User: The target is a KTSC domain-containing protein from an unclassified Acidovorax.

Target sequence: MPNAEKQTPPIPLVAVESNQIKAIGHDPDREVLVVQFTNGAAVYHYSGVTKELHQALMAAESKGIFFARHIRGLECQKFEATPQVQHLPPDDTEGGAL

Starting antibody Fv, numbered sequentially along each chain: VH: QVQLVQSGAEVKKPGSSVKVSCKASGYTYDNFLSHWVRQAPGQGLEWIGYINTVNDEIEYNQKFKDKATITADESTNTAYMELSSLRSEDTAVYYCARAYKGKYYWGQGTLVTVSS VL: DIQMTQSPSTLSASVGDRVTITCSASSSIYQLHWYQQKPGKAPKLLIYTIDKLASGVPARFSGSGSGTEFTLTISSLQPDDFATYYCHQPFSPRWTFGQGTKVEVK

Here is the predicted structure of the unmutated complex.
């Protein structure tokens, strides 16, 4: 009896500047933060990350320090898959292409 | 449907040790994040430490760093906490708590009584 | 470490009263849970992630707040609600709890 496994849509990752974190993604509806660290290919899903918590992380001066203080202790799952990483767009103070 | 069942009450003499177990059931888990909390008679809740086997982290409240040892056996879905060099002030109810889908579920508690 | 301060420590109330319990954190937090505990029982989750009602918890319970100030509200106190309530910050990696608020019969 074949059945399609339910799969969540992939959460796109955005590259960030950090010594510890390579890329970050977020699903605000499921409240899942997706993190790839600089020291490996694995992707970690952290539960209970609201839109507000994600916004605070992305605005933090040090994402590594913010992660250690507010996210690292949350429930997580480890995945071996390597999702596609997106680069942040250029600084938009000049306008132009996205 | 998630249930945490802790081992039974213990009466111990000062200087001995005790190992409390906390077995989870209801679903097979891909992660293991478990906390331990104590409540002395008539007192509030006090965090002891946690283990997260997904990232190999163990952390303790500094107060319990030389008192408690937290371990886990993923194959039996069971967390353990061992208390060493028991003293009368270690008399308390000890709770385990497990993370699942952004919530924490608590065991029923284990009373450890330390008396001569 | 983040200190959690609840007030009041004890609250006397009658059935039907609106009950408000506050919890103050020593620095900004982004998640906070509320628990109910009755004598001889484990803590029971009421509110998770500041304002989300746990499964099976009556709608008269609600949570609110942000930053360092958080509130648990019982809109119309029922006989089953006489208990001790704790706030809990559950991440980063050290848990801390408020000291508790005992809600007792007036």
């Amino acid at each position: 009896m074949p059945n399609a496994e339910k799969q969540t849509p992939p959460i796109p990752l955005v590259a960030v500047e950090s010594n510890q974190i390579k890329a970050i993604g977020h699903d605000p509806d499921r409240e899942v933060l997706v993190v790839q660290f600089t020291n490996g290919a694995a992707v970690y899903h952290y539960s209970g990350v609201t839109k507000e918590l994600h916004q605070a992380l992305m605005a933090a001066e040090s994402k590594g320090i913010f992660f250690a203080r507010h996210i690292r202790g949350l429930e997580c799952q480890k995945f071996e898959a390597t999702p596609q990483v997106q680069h942040l767009p250029p600084d938009d103070t000049e306008g132009g292409a996205l | 449907q998630v249930q945490l069942v802790q081992s039974g009450a213990e009466v111990k003499k000062p200087g001995s040790s005790v190992k409390v177990s906390c077995k989870a059931s209801g679903y097979t888990y891909d992660n293991f994040l478990s906390h331990w909390v104590r409540q002395a008679p008539g007192q509030g809740l006090e965090w002891i430490g946690y283990i997260n086997t997904v990232n190999d982290e163990i952390e303790y409240n500094q107060k319990f760093k030389d008192k408690a040892t937290i371990t886990a056996d993923e194959s039996t879905n069971t967390a353990y906490m061992e208390l060493s060099s028991l003293r009368s002030e270690d008399t308390a109810v000890y709770y385990c708590a497990r993370a699942y889908k952004g919530k924490y579920y608590w065991g029923q508690g284990t009373l450890v009584t330390v008396s001569s | 470490d983040i200190q959690m301060t609840q007030s009041p420590s004890t609250l006397s109330a009658s059935v039907g009263d609106r009950v408000t319990i506050t919890c103050s954190a020593s620095s900004s937090i982004y998640q906070l849970h509320w628990y109910q505990q009755k004598p001889g029982k484990a803590p029971k989750l009421l509110i998770y992630t500041i304002d989300k009602l746990a499964s099976g918890v009556p709608a008269r319970f609600s949570g609110s707040g942000s930053g360092t100030e958080f509130t648990l509200t019982i809109s119309s106190l029922q006989p089953d609600d006489f208990a001790t309530y704790y706030c809990h910050q559950p991440f980063s990696p050290r848990w801390t709890f408020g000291q508790g608020t005992k809600v007792e019969v007036k």

All structures and binding effects discussed here are computed, not measured.

The first trial changes VH Tyr100 to Thr and VH Tyr104 to Phe. These CDR-H3 tyrosines graze the target's Glu75 and Gly73, respectively. Does the variant bind more tightly or more loosely than the starting design?

Advisor: More loosely, by prediction. Thr100 hydrogen-bonds to the target's Glu75, while Phe104 has no lasting contact. The new bond apparently fails to make up for what the tyrosines provide, though neither substitution is tested alone.

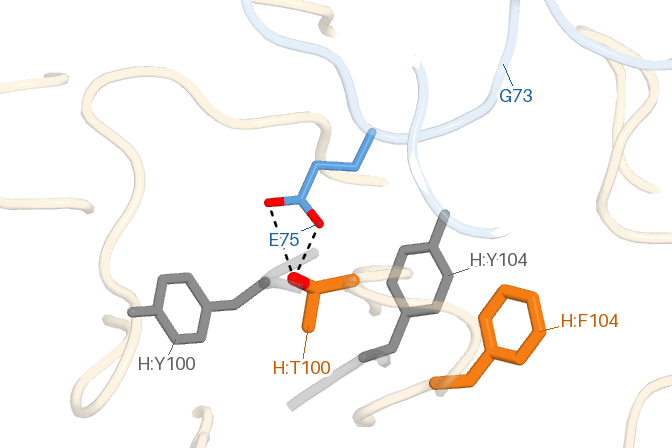
VH Tyr100 to Thr and Tyr104 to Phe, with old side chains gray, new ones orange, and target Gly73 and Glu75 blue. Dashes in these pictures mark polar contacts in a single prediction; only those that persist from model to model count as bonds in the text.

User: In CDR-L1, VL Tyr30 rests against the target's helical residues Leu53, Ala56, Phe66 and His70. Give a verdict on Tyr30 to Gln: tighter, looser or the same?

Advisor: Looser, in the model. Gln keeps only the Leu53 contact, probably because a flexible polar side chain covers this largely nonpolar patch less well than a ring.

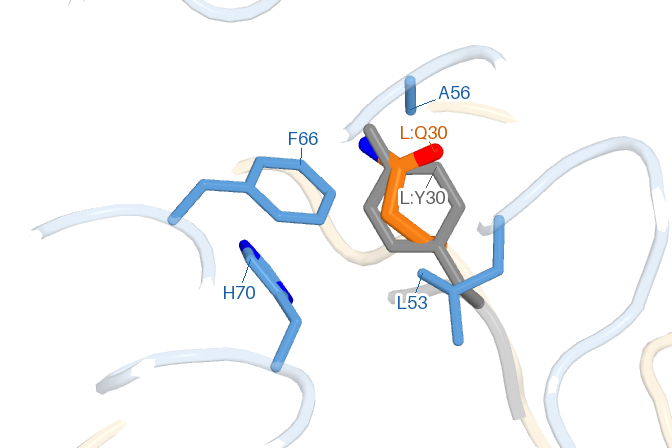
VL Tyr30 to Gln beside target Leu53, Ala56, Phe66 and His70.

User: VH Ala99 in CDR-H3 sits against the target's Glu75. With Ala99 to Gly, is binding increased, decreased or unchanged?

Advisor: Predicted binding is about unchanged. Gly only brushes Glu75, suggesting that the methyl group contributes little. The starting design remains the running best.

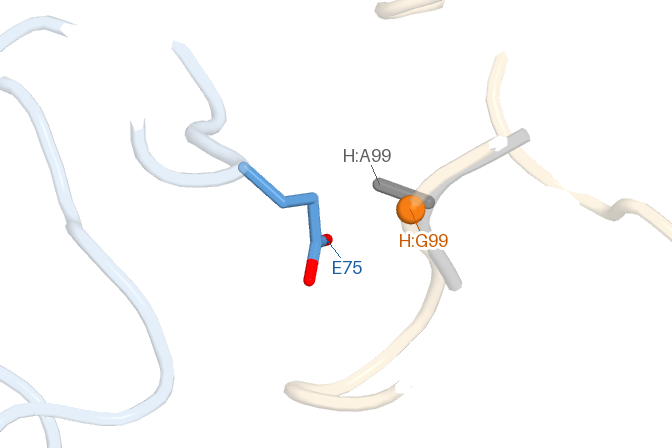
VH Ala99 to Gly beside target Glu75.

User: In CDR-L3, VL Phe91 leans on the target's His70, and VL Ser92 skims its Ala68, Arg69, His70 and Gly73. Would Phe91 to Leu with Ser92 to Pro be preferred over the running best?

Advisor: No, neither design is predicted to bind better. Pro92 settles against target His70, Ile71 and Gly73, but Leu91 hardly reaches His70, and VL Tyr30 loses target Phe66. The gains and losses may cancel.

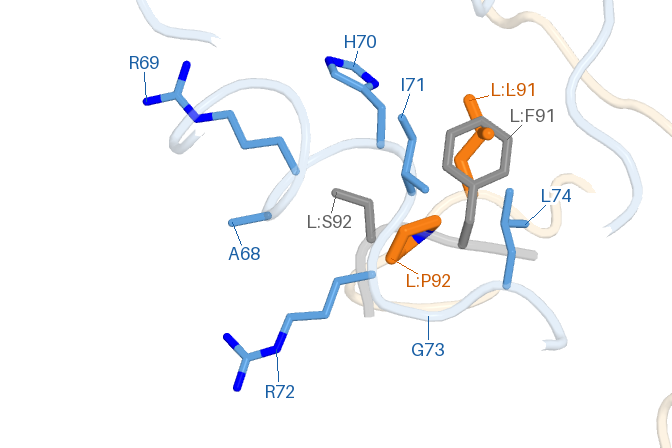
VL Phe91 to Leu and Ser92 to Pro along target Ala68 through Leu74.

User: VH Glu57 in CDR-H2 forms a salt bridge with the target's Arg72, and VL Tyr30 covers the helical patch. What happens if both become Trp?

Advisor: Modelled binding gets weaker. Trp30 keeps the patch contacts and VL Phe91 gains target Leu53, while Trp57 lies against Arg72 without pairing charges. The lost salt bridge is a plausible cause, but the larger ring at VL 30 could also contribute.

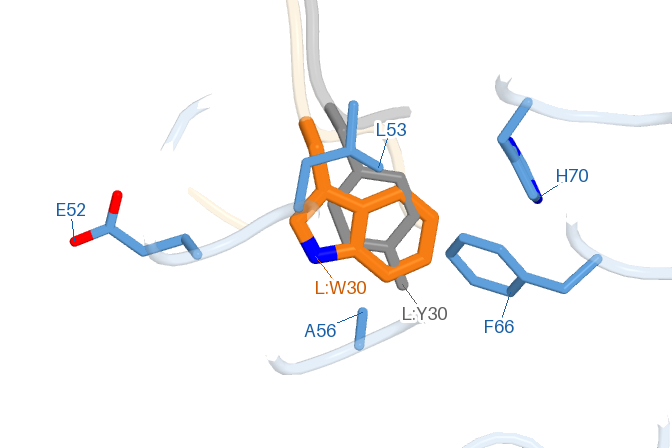
VL Tyr30 to Trp beside target Leu53, Ala56, Phe66 and His70.

User: VL Lys52 in CDR-L2 makes a salt bridge to the target's Glu31, while VL Pro90 in CDR-L3 has no stable contact. Does Lys52 to Arg with Pro90 to Leu bind more tightly or more loosely?

Advisor: More tightly, by prediction, so both enter the running best. Arg52 keeps the bridge, Leu90 still lacks a stable contact, and VL Phe91 gains target Arg69. Arg's broad charged group may suit the carboxylate better, or removing Pro may let the loop adjust; this trial cannot separate the two.

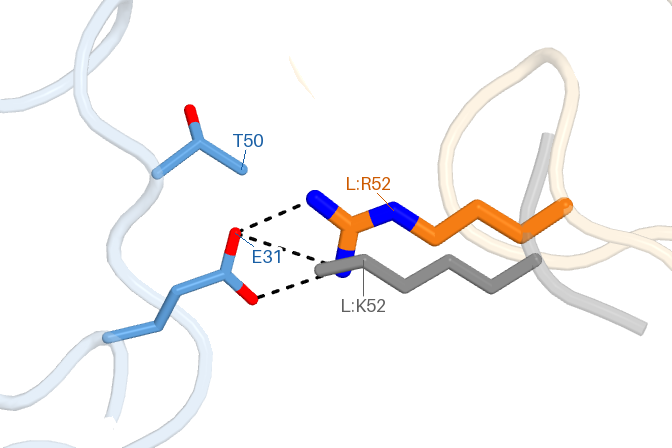
VL Lys52 to Arg beside target Glu31 and Thr50.

User: VH Tyr50 in CDR-H2 lightly touches the target's Arg72 and Gly73, and VH Tyr104 grazes Gly73. What is the verdict on Tyr50 to Arg with Tyr104 to Val?

Advisor: About the same computed binding, so neither is kept. Arg50 puts a positive charge near target Arg72, and Val104 makes no lasting contact. VH Glu57 loses its packing against Arg72, and VH Ala99 and Gly102 lose their hold on target Glu75. The contacts do not explain why this is tolerated.

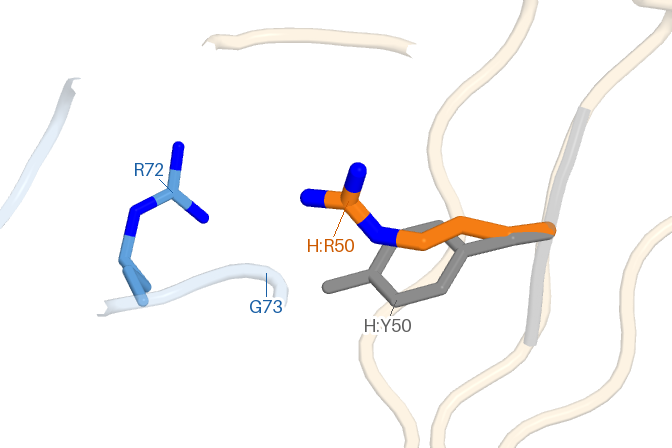
VH Tyr50 to Arg near target Arg72 and Gly73, with the old binder laid onto the new pose.

User: VH Asp30 in CDR-H1 just reaches the target's Gln77, and VL Tyr30 lies on the helical patch. Classify the effect of VH Asp30 to Thr with VL Tyr30 to Phe.

Advisor: Essentially unchanged in the model, and the running best stands. Thr30 has no steady partner, while Phe30 covers the same patch, suggesting that the ring matters more than the hydroxyl.

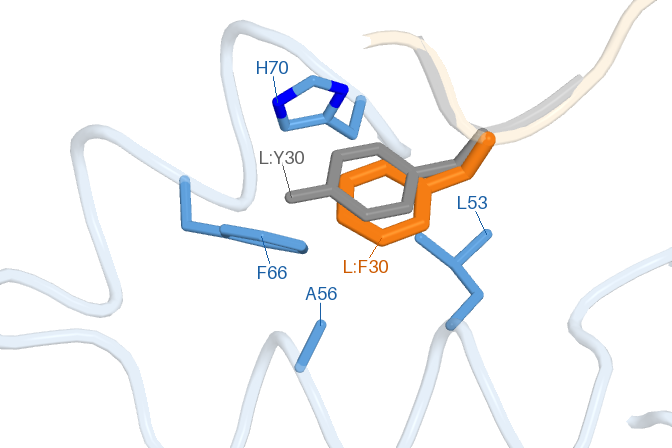
VL Tyr30 to Phe near target Leu53, Ala56, Phe66 and His70, with the old binder laid onto the new pose.

User: VL Gln31 in CDR-L1 hydrogen-bonds to the backbone of the target's Gly48. Would Gln31 to Asp be preferred?

Advisor: No, the running best is predicted to bind far better. The variant has no reliable modelled placement, so its contacts are unknown. A negative charge may be costly to bury against this stretch of backbone.

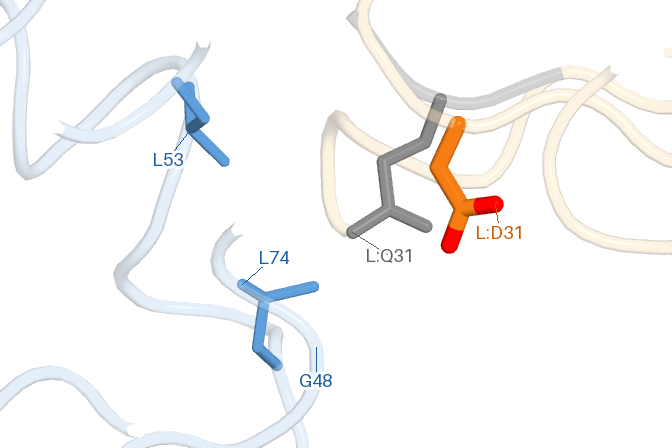
VL Gln31 to Asp near target Gly48, Leu53 and Leu74, with the variant laid onto the earlier design's pose.

User: What happens if that same Gly48 partner, VL Gln31, becomes Asn?

Advisor: Predicted binding hardly moves, and Gln stays. The shorter amide only grazes target Gly48, so the hydrogen bond seems dispensable. Since Asn and Asp are similar in size, charge is the likelier problem with Asp.

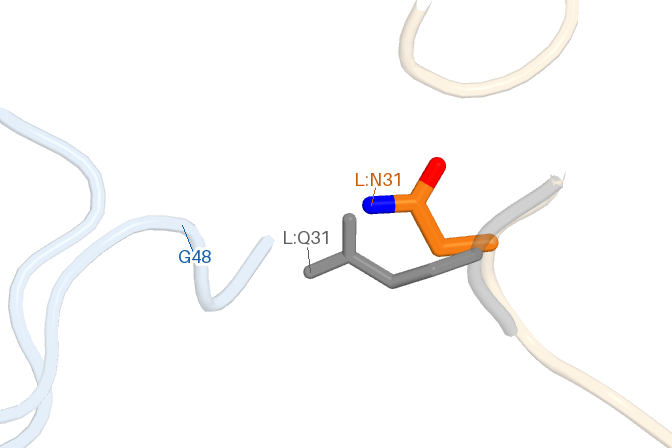
VL Gln31 to Asn near target Gly48, with the old binder laid onto the new pose.

User: VH Asn52 in CDR-H2 brushes the target's Leu74 and Cys76, while VL Tyr30 covers the helical patch. Does VH Asn52 to Gly with VL Tyr30 to Asn bind more tightly or more loosely?

Advisor: Far more loosely, by prediction, with no dependable binding arrangement. Losing the ring is a likely cause, as with Gln at VL 30, but the Gly substitution may share the blame.

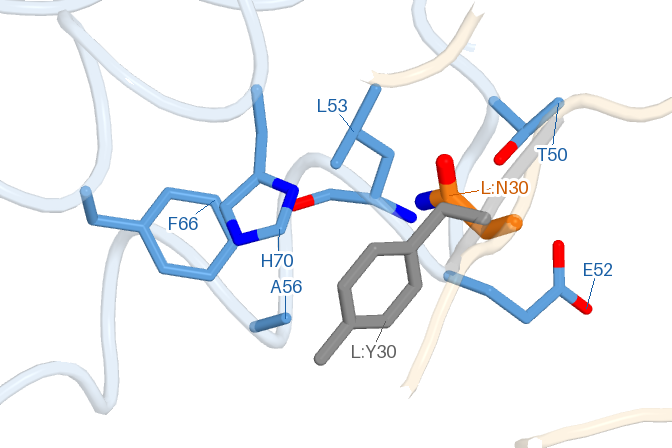
VL Tyr30 to Asn near target Leu53, Ala56, Phe66 and His70, with the variant laid onto the earlier design's pose.

User: VL Arg52 pairs with the target's Glu31. Give a verdict on Arg52 to Leu.

Advisor: Much looser in the model, which cannot place the binder with confidence. Lys and Arg both form the salt bridge and Leu cannot, so positive charge appears important here.

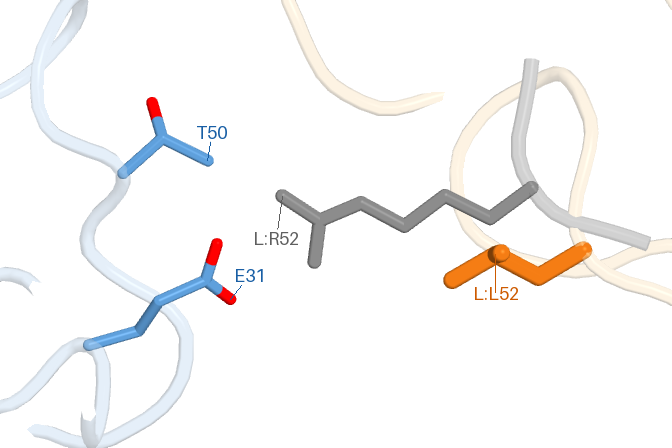
VL Arg52 to Leu beside target Glu31 and Thr50.

User: In the running best, VH Leu33 in CDR-H1 lies against the target's Glu75, and VH Val54 in CDR-H2 against its strand residues Cys76, Gln77 and Lys78. Classify the effect of Leu33 to Asn with Val54 to Ala.

Advisor: Predicted binding is increased, and both are carried forward. Asn33 hydrogen-bonds to the target's backbone at Gly73 and Leu74, while Ala54 only skims its Tyr44, Cys76 and Lys78. VH Asn31 gains hydrogen bonds to target Gln77 and Lys78, although VH Ala99 and Gly102 loosen from Glu75. An amide probably suits the exposed backbone, and Ala may leave room for a closer approach, but neither can be credited alone.

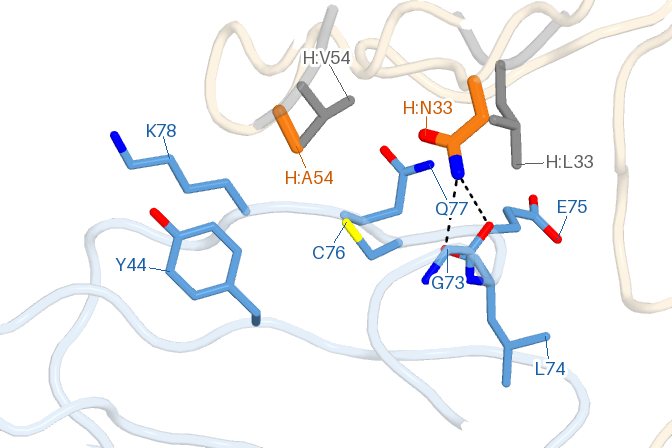
VH Leu33 to Asn and Val54 to Ala beside target Tyr44 and Gly73 through Lys78.

User: VH Asn33 now holds that backbone, and VL Pro93 in CDR-L3 rests on the target's Arg72. Would Asn33 to Ile with Pro93 to Glu be preferred?

Advisor: No, the running best is expected to bind better. Ile33 merely brushes target Gly73 through Cys76. Glu93 meets Gly73 and forms a salt bridge with Arg72, but VH Glu59 loses its own bridge there. VH Ala99 and Gly102 regain target Glu75, yet the lost Asn33 bonds may outweigh that, with one salt bridge simply replacing another.

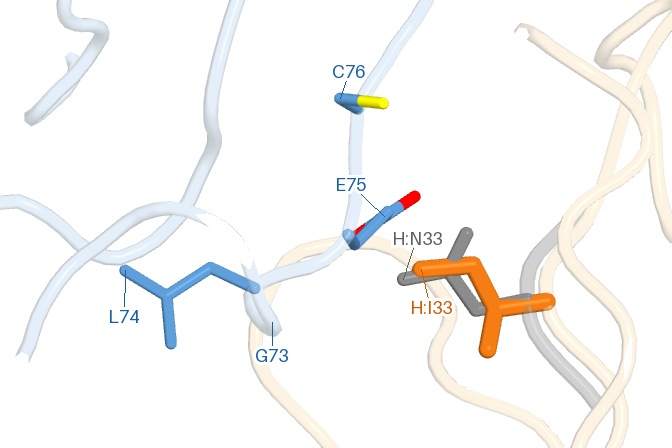
VH Asn33 to Ile beside target Gly73 through Cys76.

User: VH Ala54 skims the target's Tyr44, Cys76 and Lys78, and VH Ala99 grazes its Glu75. What happens with Ala54 to Val and Ala99 to Phe?

Advisor: Computed binding gets much weaker. Val54 meets Cys76 and Phe99 meets Glu75, but VH Tyr29 loses target Glu75 and Gln77, and VH Asn31 trades its backbone bond to Gln77 for a bond to Glu75. Added bulk at either site may displace CDR-H1.

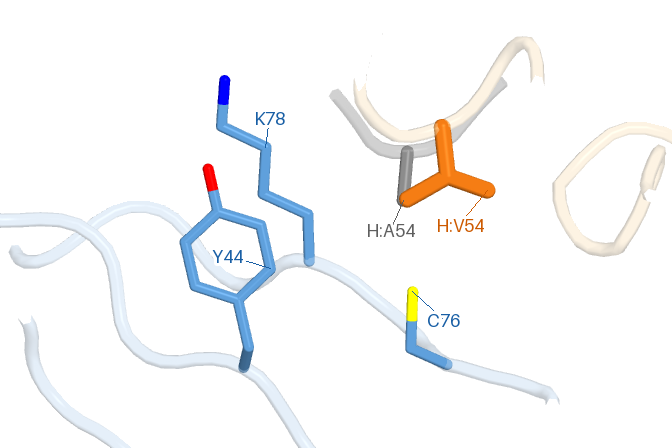
VH Ala54 to Val beside target Tyr44, Cys76 and Lys78.

User: VL Pro93 rests on the target's Arg72. Does Pro93 to Ala bind more tightly or more loosely?

Advisor: More tightly, by prediction, making it the running best. Ala93 still lies against Arg72 and adds a backbone-to-backbone hydrogen bond with it. VH Tyr27 and Ala54 gain contacts with target Glu75 and Cys76, respectively, while VH Glu57 and VL Ser92 lose some packing. Ala has the backbone NH that Pro lacks, and more freedom, either of which may permit the new bond.

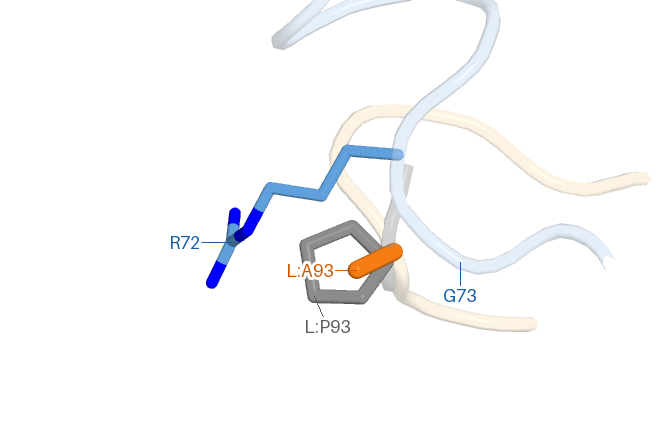
VL Pro93 to Ala beside target Arg72 and Gly73.

User: Which design is best overall?

Advisor: The one combining VH Leu33 to Asn and Val54 to Ala with VL Lys52 to Arg, Pro90 to Leu and Pro93 to Ala. It is predicted to bind far better than the start, with a confidently modelled interface.

Final design: VH: QVQLVQSGAEVKKPGSSVKVSCKASGYTYDNFNSHWVRQAPGQGLEWIGYINTANDEIEYNQKFKDKATITADESTNTAYMELSSLRSEDTAVYYCARAYKGKYYWGQGTLVTVSS VL: DIQMTQSPSTLSASVGDRVTITCSASSSIYQLHWYQQKPGKAPKLLIYTIDRLASGVPARFSGSGSGTEFTLTISSLQPDDFATYYCHQLFSARWTFGQGTKVEVK

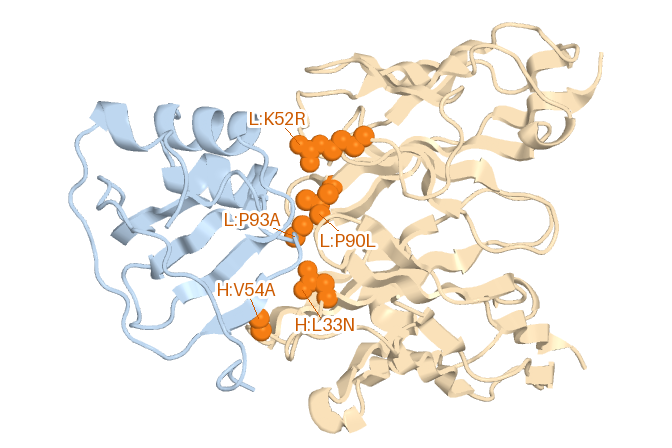
The final complex, with the target pale blue, the binder pale orange and side chains that differ from the start as orange spheres.

User: What does this target want from a binder?

Advisor: The predictions favor a positive side chain at VL 52 facing target Glu31, and Tyr or Phe at VL 30 over target Leu53, Ala56, Phe66 and His70. Around target Arg72, they favor Ala at VL 93 for backbone bonding, with VH Glu57 and Glu59 supplying salt bridges. Along target Gly73 through Lys78, they favor Asn at VH 33 together with a small residue at VH 54, supported by hydrogen bonds from VH Tyr27, Asn31 and the Lys101 backbone.

They argue against Asp in place of a neutral amide at VL 31, losing the charge at VL 52, and replacing the VL 30 ring with an amide. Less certainly, since these substitutions come in pairs, they disfavor Trp at VH 57, Ile at VH 33 and added bulk at VH 54 and 99.